# A nanobody against dihydroneopterin aldolase

The nanobody covers a largely helical face of dihydroneopterin aldolase from Campylobacterota, along with an adjoining loop. Methionine, leucine and phenylalanine side chains lie there among charged and polar ones.

Target sequence: MRCTLRLQELTFYAIIGILPHEREVPQKVVIDIEIEYEYNQNSFIDYANVAKIVQDHIKMQKFELVEEALTSTATLLHKKFPQILSLSLTFVKPQILPNVRPSITCNLNFS

Starting nanobody: QVQLQESGGGLVQPGGSLRLSCAASGTDLSEFANGWYRQAPGKERELVASIRLRDKTDYAESVEGRFTISRDNVKNTLYLQMNSLKPEDTAMYYCRDYFSDSWGQGTQVTVSS

A model of the two together, with the target as the first chain:
Amino acid sequence: MRCTLRLQELTFYAIIGILPHEREVPQKVVIDIEIEYEYNQNSFIDYANVAKIVQDHIKMQKFELVEEALTSTATLLHKKFPQILSLSLTFVKPQILPNVRPSITCNLNFS
Amino acid sequence: QVQLQESGGGLVQPGGSLRLSCAASGTDLSEFANGWYRQAPGKERELVASIRLRDKTDYAESVEGRFTISRDNVKNTLYLQMNSLKPEDTAMYYCRDYFSDSWGQGTQVTVSS
């Protein structure tokens, strides 16, 4: 059975970006996660575990590029949960600009 | 089942060197980040060094320039080379694999004259 797991507005602080102040001071990030996967009785995806994995990975790696953060996170999730068919990850820097909330979305298919 | 086993601790005189090893099974150390932590009696466990994707490294200020973290992806082993050891480095040293959120049981390092 094909199912979709959604985690919306996963919010935390992380080092992300290439500017000097971005390398020193954590900034607020907001992540939306959409996972399409094949479900059976012995193959579920724990959404609390997904949230922890994504948050810990981005906080620990201190990525410079958002695209690298999203690509690396998608690879990690697929390795943890091989039943994942596709991922949509959206990364928002809500505080970087005064009048706009820039975001990047990456879509990955593993089938 | 994930297992992390530290070795290489011991007694050493000030100014000496030790190389700690952490052999991993049930997890692939190359896929995420790894770290060495230490805990002296009566103190909180502190991060000493970490290694991230593309072998990017971070060090606590107190050990920078003296300690080197590395990993061997073929042997699935994390290392901490400790040079110019000081009595303040005396602690139980733990490895951590962030992917599996696992810790080793620790290896004691004692620096005394």

All structures and changes in binding described here come from calculation, with nothing measured. Numbering is sequential along each chain and follows no antibody scheme. Every edit is made in the nanobody, and each mutant is compared with the reference, the best design so far.

## 1. Positions 31 and 53

With glutamate 31 to lysine and leucine 53 to isoleucine, the mutant is a poorer predicted binder. It cannot be placed reliably on the target. In CDR1, Glu31 forms a salt bridge with target Lys79, so a lysine might be repelled, though the CDR2 edit may also contribute.

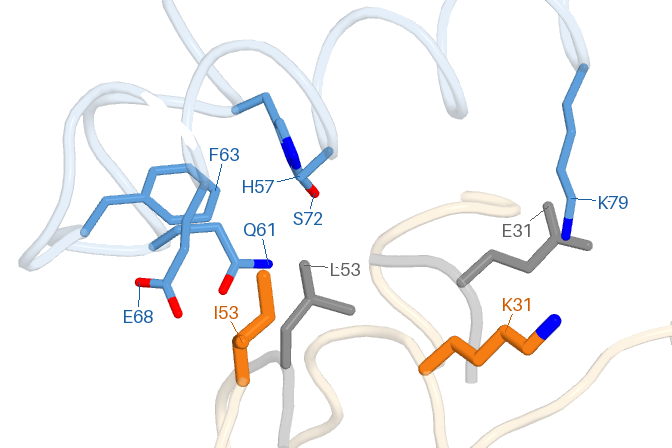
Leucine 53 to isoleucine and glutamate 31 to lysine, with old side chains gray, new ones orange and target residues, including Gln61, Phe63 and Lys79, blue. These views use one predicted model apiece and draw its polar contacts as dashes; the description keeps to bonds found in a majority of the models.

## 2. Positions 53 and 58

Leucine 53 to lysine with aspartate 58 to arginine is disfavored by the calculation. The binding mode becomes uncertain. Leu53 normally rests against target Gln61 and Phe63, and Asp58 pairs with target Lys62; positive charge could be unwelcome at either spot.

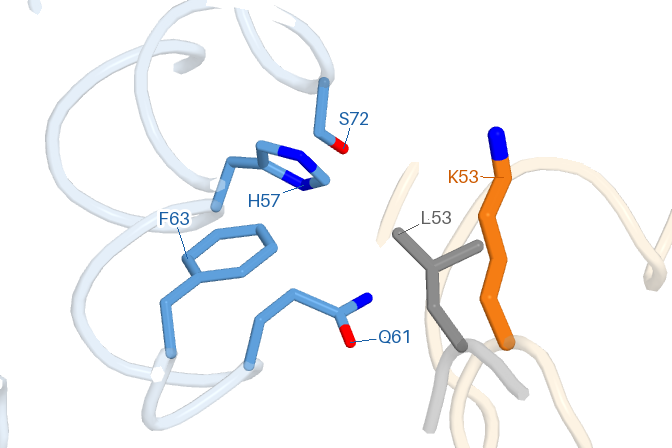
Leucine 53 to lysine, laid onto the reference pose, near target Gln61 and Phe63.

## 3. Position 99

Phenylalanine 99 to lysine is predicted to bind worse. This CDR3 ring lies against target Leu76 and Lys80, and its backbone hydrogen-bonds to Lys80. The mutant has no dependable placement, plausibly because it trades hydrophobic contact for a like charge.

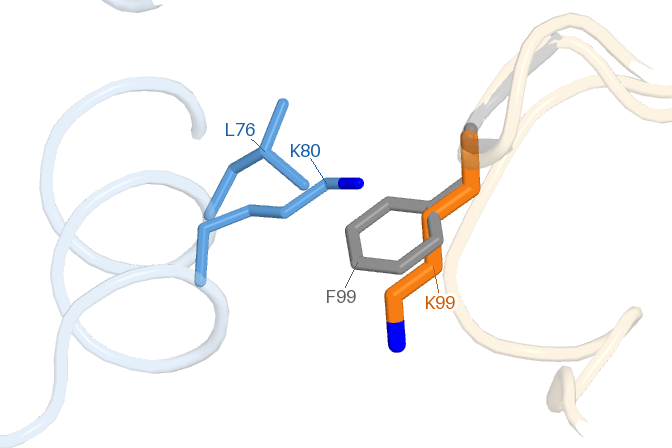
Phenylalanine 99 to lysine, laid onto the reference pose, beside target Leu76 and Lys80.

## 4. Positions 54 and 58

Arginine 54 to serine with aspartate 58 to glycine scores below the reference. The edits remove the charges that pair with target Glu68 and Lys62, respectively, and the complex becomes ill-defined. Either loss could be responsible.

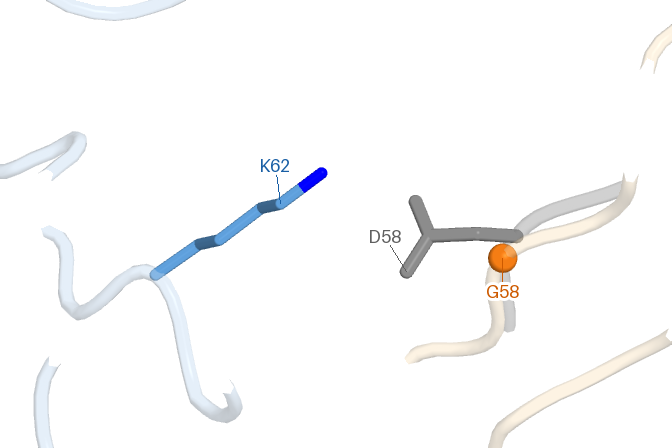
Aspartate 58 to glycine beside target Lys62.

## 5. Position 53

Leucine 53 to isoleucine alone scores about level with the reference, which stays unchanged. Isoleucine keeps the backbone hydrogen bond and packing with target Gln61, but loses touch with Phe63. That tolerance points to Lys31 as the likely problem in the first mutant.

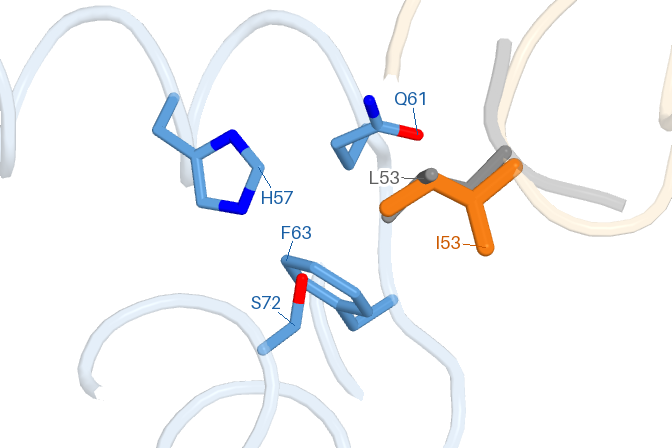
Leucine 53 to isoleucine near target Gln61 and Phe63.

## 6. Position 98

Tyrosine 98 to leucine gives a poorer predicted binder. In CDR3, Tyr98 leans on target Met60, and with leucine no convincing complex emerges. Aromatic rings sit well against methionine, so hydrophobicity alone may be insufficient.

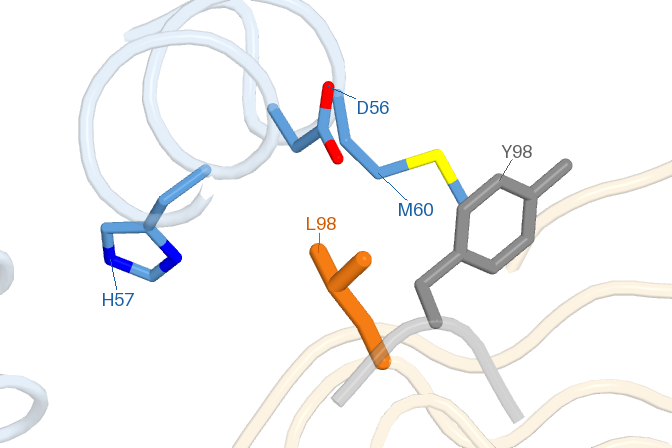
Tyrosine 98 to leucine near target Asp56, His57 and Met60.

## 7. Positions 98 and 100

The calculation disfavors tyrosine 98 to threonine combined with serine 100 to glycine. The nanobody's placement is again doubtful. Ser100 only grazes target Lys80, so losing the ring against Met60 seems the likelier cause, although glycine could also loosen the loop.

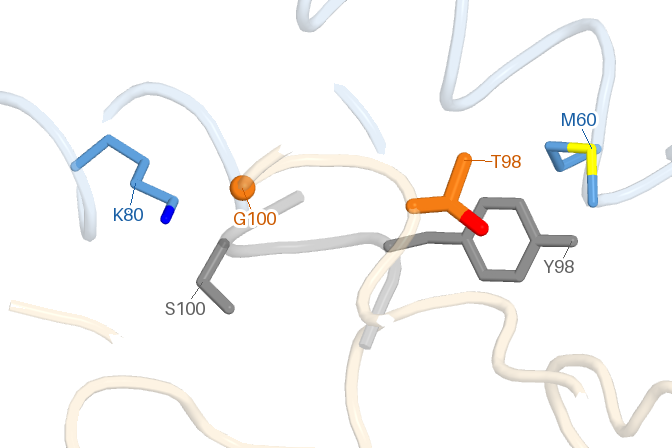
Tyrosine 98 to threonine and serine 100 to glycine, with target Met60 and Lys80.

## 8. Positions 52 and 100

Arginine 52 to threonine with serine 100 to glutamate is predicted to bind worse. The nanobody's Arg52 lies along target Gln61 and Lys62 and hydrogen-bonds to the Gln61 backbone, a reach threonine probably lacks. Without a trustworthy model, the effect of glutamate near target Lys80 is unknown.

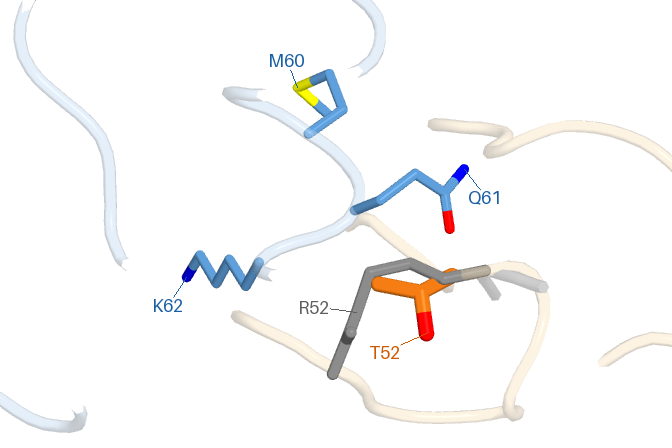
Arginine 52 to threonine near target Met60, Gln61 and Lys62.

## 9. Position 53

Leucine 53 to tyrosine scores far above the starting design and becomes the reference. Tyrosine preserves the contacts with target Gln61 and Phe63 and adds a hydrogen bond to the Glu64 backbone. A ring with a polar tip seems to suit this partly hydrophobic site, even though the nanobody's Asp58 loses its salt bridge to Lys62.

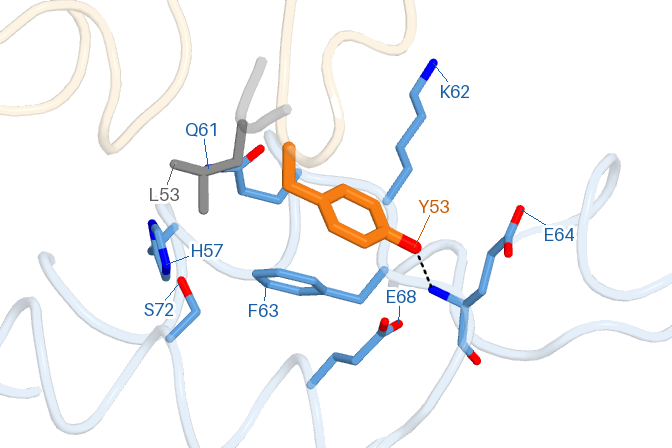
Leucine 53 to tyrosine among target Gln61, Phe63 and Glu64.

## 10. Positions 53 and 56

Tyrosine 53 to isoleucine with lysine 56 to arginine is a poorer predicted binder. Isoleucine still meets target Gln61 and Phe63 but cannot supply the hydrogen bond to Glu64. Arg56 keeps the lysine's salt bridge to target Glu64 and adds another to Glu68, apparently too little to compensate.

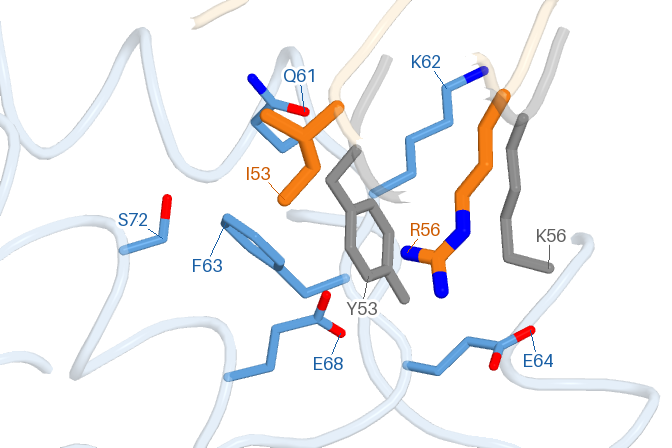
Tyrosine 53 to isoleucine and lysine 56 to arginine, near target Phe63, Glu64 and Glu68.

## 11. Positions 31 and 33

Glutamate 31 to aspartate with alanine 33 to glycine is favored by the calculation, and both edits are carried forward. Asp31 retains the salt bridge to target Lys79 with less packing, while Gly33 gives up alanine's contact with Met60.

Elsewhere, the nanobody's Phe32 gains a backbone hydrogen bond to target Gln61, and its Asp58 and Asp101 regain salt bridges to target Lys62 and Lys52. The smaller residues may let CDR1 settle better, but their contributions cannot be separated.

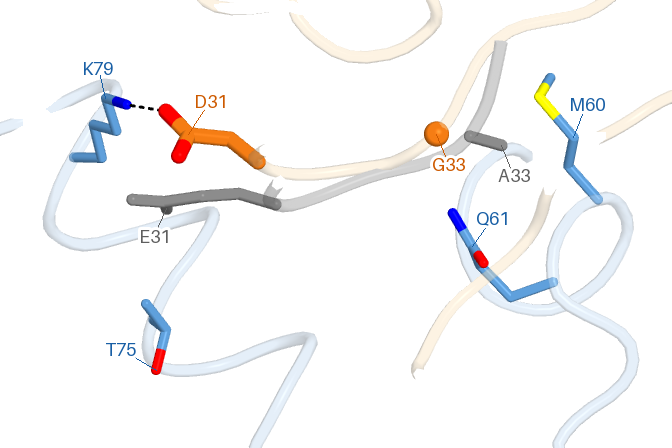
Glutamate 31 to aspartate and alanine 33 to glycine, with target Met60, Gln61 and Lys79.

## 12. Positions 58 and 101

Aspartate 58 to glutamine with aspartate 101 to tryptophan is predicted to bind better, making this the new reference. Gln58 holds target Lys62 by a hydrogen bond in place of the salt bridge. Trp101 gives up the pairing with target Lys52 and lies against target Asp56 and Met60. Covering more of the methionine could explain the gain, though neither edit is tested alone.

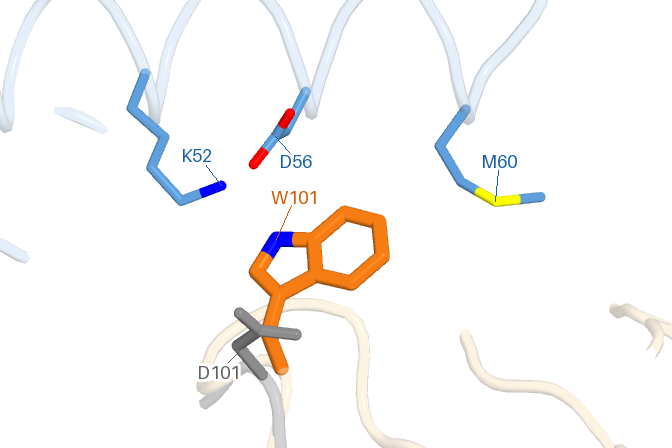
Aspartate 101 to tryptophan near target Lys52, Asp56 and Met60.

## 13. Positions 32 and 98

Phenylalanine 32 to serine with tyrosine 98 to leucine scores far below the reference. No reliable binding arrangement remains. Phe32 spans target His57, Thr75, Leu76 and Lys79, a patch serine is presumably too small to cover, and the ring against target Met60 goes too.

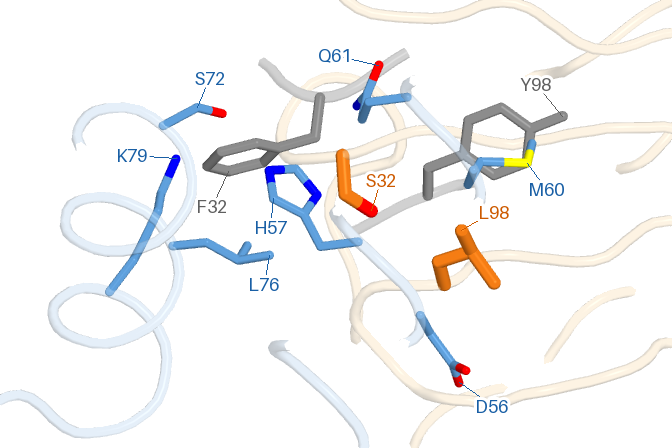
Phenylalanine 32 to serine and tyrosine 98 to leucine, with target His57, Met60, Leu76 and Lys79.

## 14. Positions 53 and 54

Tyrosine 53 to phenylalanine with arginine 54 to leucine is disfavored by the calculation. In this reference, Tyr53 hydrogen-bonds to target Glu68 as well as the Glu64 backbone. Phenylalanine loses both bonds and nestles against target Phe63, Glu68 and Ser72, while Leu54 merely brushes the Glu68 that arginine paired with. This acidic edge appears to want polar partners.

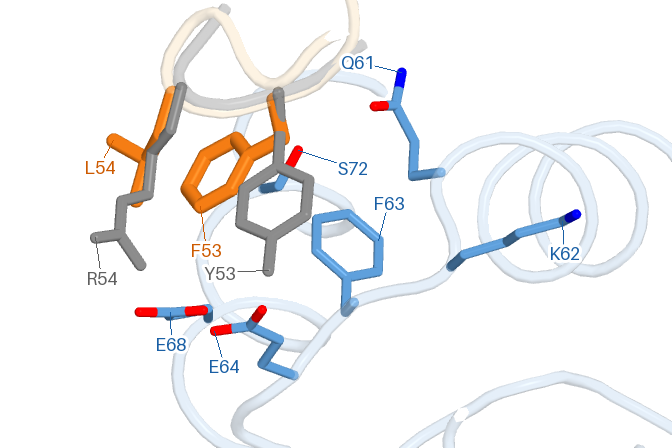
Tyrosine 53 to phenylalanine and arginine 54 to leucine, near target Phe63, Glu64, Glu68 and Ser72.

## 15. Positions 53 and 98

Tyrosine 53 to aspartate with tyrosine 98 to phenylalanine gives a much poorer predicted binder. The model finds no secure placement. Aspartate removes a ring and brings negative charge toward target Glu64 and Glu68, a plausible cause that leaves phenylalanine's fit against Met60 unresolved.

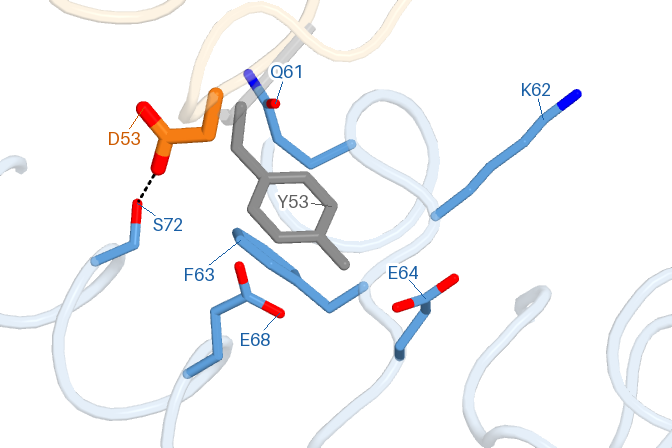
Tyrosine 53 to aspartate near target Phe63, Glu64 and Glu68.

## 16. Position 98

Tyrosine 98 to histidine is predicted to bind far worse. Histidine keeps contact with target Met60, reaches target Asp56 and hydrogen-bonds to His57. However, the nanobody's Trp101 shifts from target Asp56 and Met60 to target Lys52 and Ile53, and its Tyr53 loses the bond to Glu68. Those disturbances may outweigh the local gains.

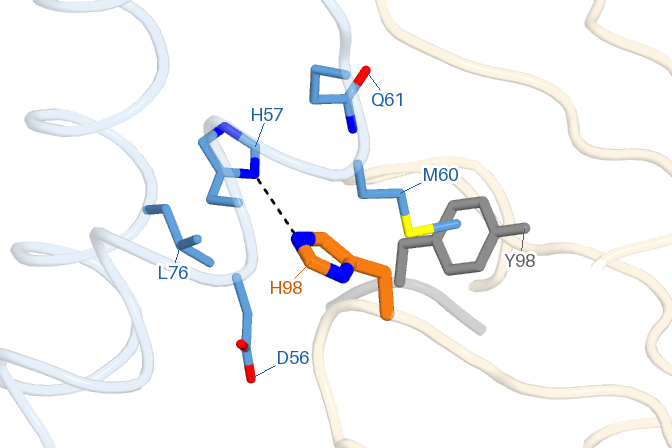
Tyrosine 98 to histidine among target Asp56, His57 and Met60.

## 17. Position 98

Tyrosine 98 to leucine, now alone in the current reference, scores below it. This time the complex is defined, and leucine contacts target Met60, as does the nanobody's framework Leu47. Its Arg54 also gains a salt bridge to target Glu64, and Gln58 leans on Lys62. The contacts do not explain the decline.

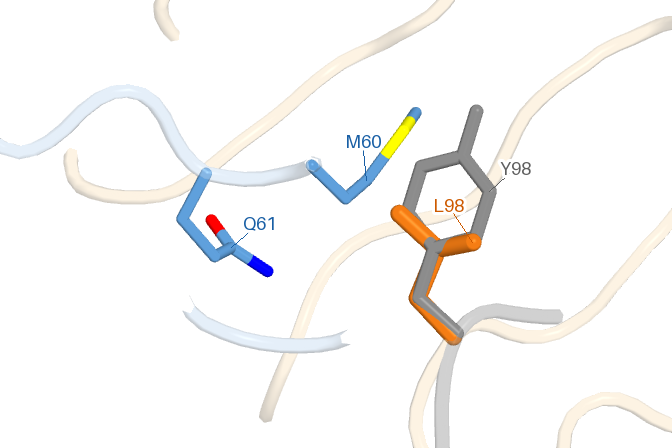
Tyrosine 98 to leucine beside target Met60 and Gln61.

## 18. Positions 32 and 52

Phenylalanine 32 to tyrosine with arginine 52 to tyrosine is strongly disfavored by the calculation. Tyr32 keeps most of the old contacts but loses target Thr75. Tyr52 lies against target Gln61 and Lys62, removing arginine's like-charge approach to target Arg23 but also its hydrogen bond to the Gln61 backbone. That lost bond, or a poorly accommodated hydroxyl at 32, could be responsible.

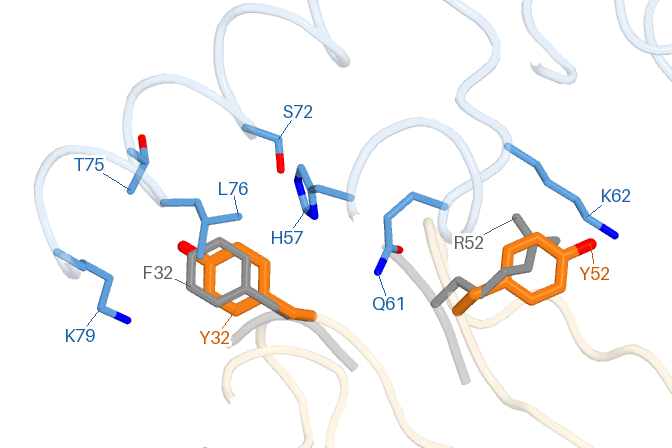
Phenylalanine 32 to tyrosine and arginine 52 to tyrosine, with target Gln61, Lys62, Thr75 and Leu76.

## What this surface wants

The best design is mutant 12, a far better predicted binder than the start, with a confidently modelled interface. It carries Asp31, Gly33, Tyr53, Gln58 and Trp101.

Final nanobody: QVQLQESGGGLVQPGGSLRLSCAASGTDLSDFGNGWYRQAPGKERELVASIRYRDKTQYAESVEGRFTISRDNVKNTLYLQMNSLKPEDTAMYYCRDYFSWSWGQGTQVTVSS

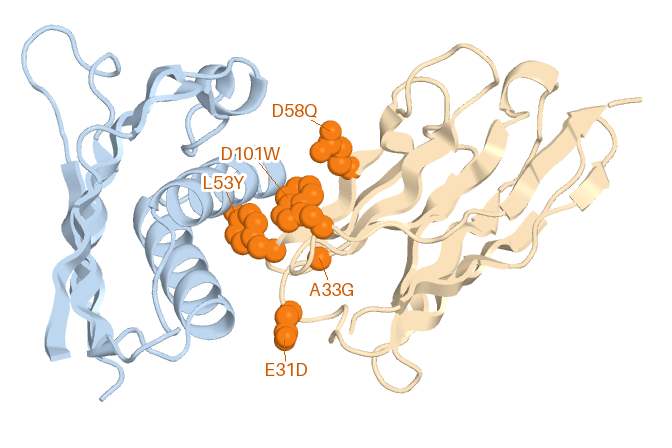
The final complex, with the target pale blue, the nanobody pale orange and side chains that differ from the start as orange spheres.

The predictions favor aromatic cover of the helices: the nanobody's Phe32 and Phe99 around target Leu76, and its Tyr98 and Trp101 around target Met60. The clearest single gain is tyrosine at 53, which combines packing against target Phe63 with hydrogen bonds to Glu64 and Glu68.

Around these rings, the favored design places an acid at 31 opposite target Lys79, basic residues at 54 and 56 opposite Glu68 and Glu64, and glutamine at 58 toward Lys62. Arginine at 52 bonds to the target's Gln61 backbone. These preferences are less certain, since they rest on paired edits.

The calculations argue against lysine at 99, leucine or histidine at 98 and, more tentatively, lysine at 31, charge at 53 or a small side chain at 32. Extra contacts alone do not ensure better predicted binding, especially when neighboring rings are displaced.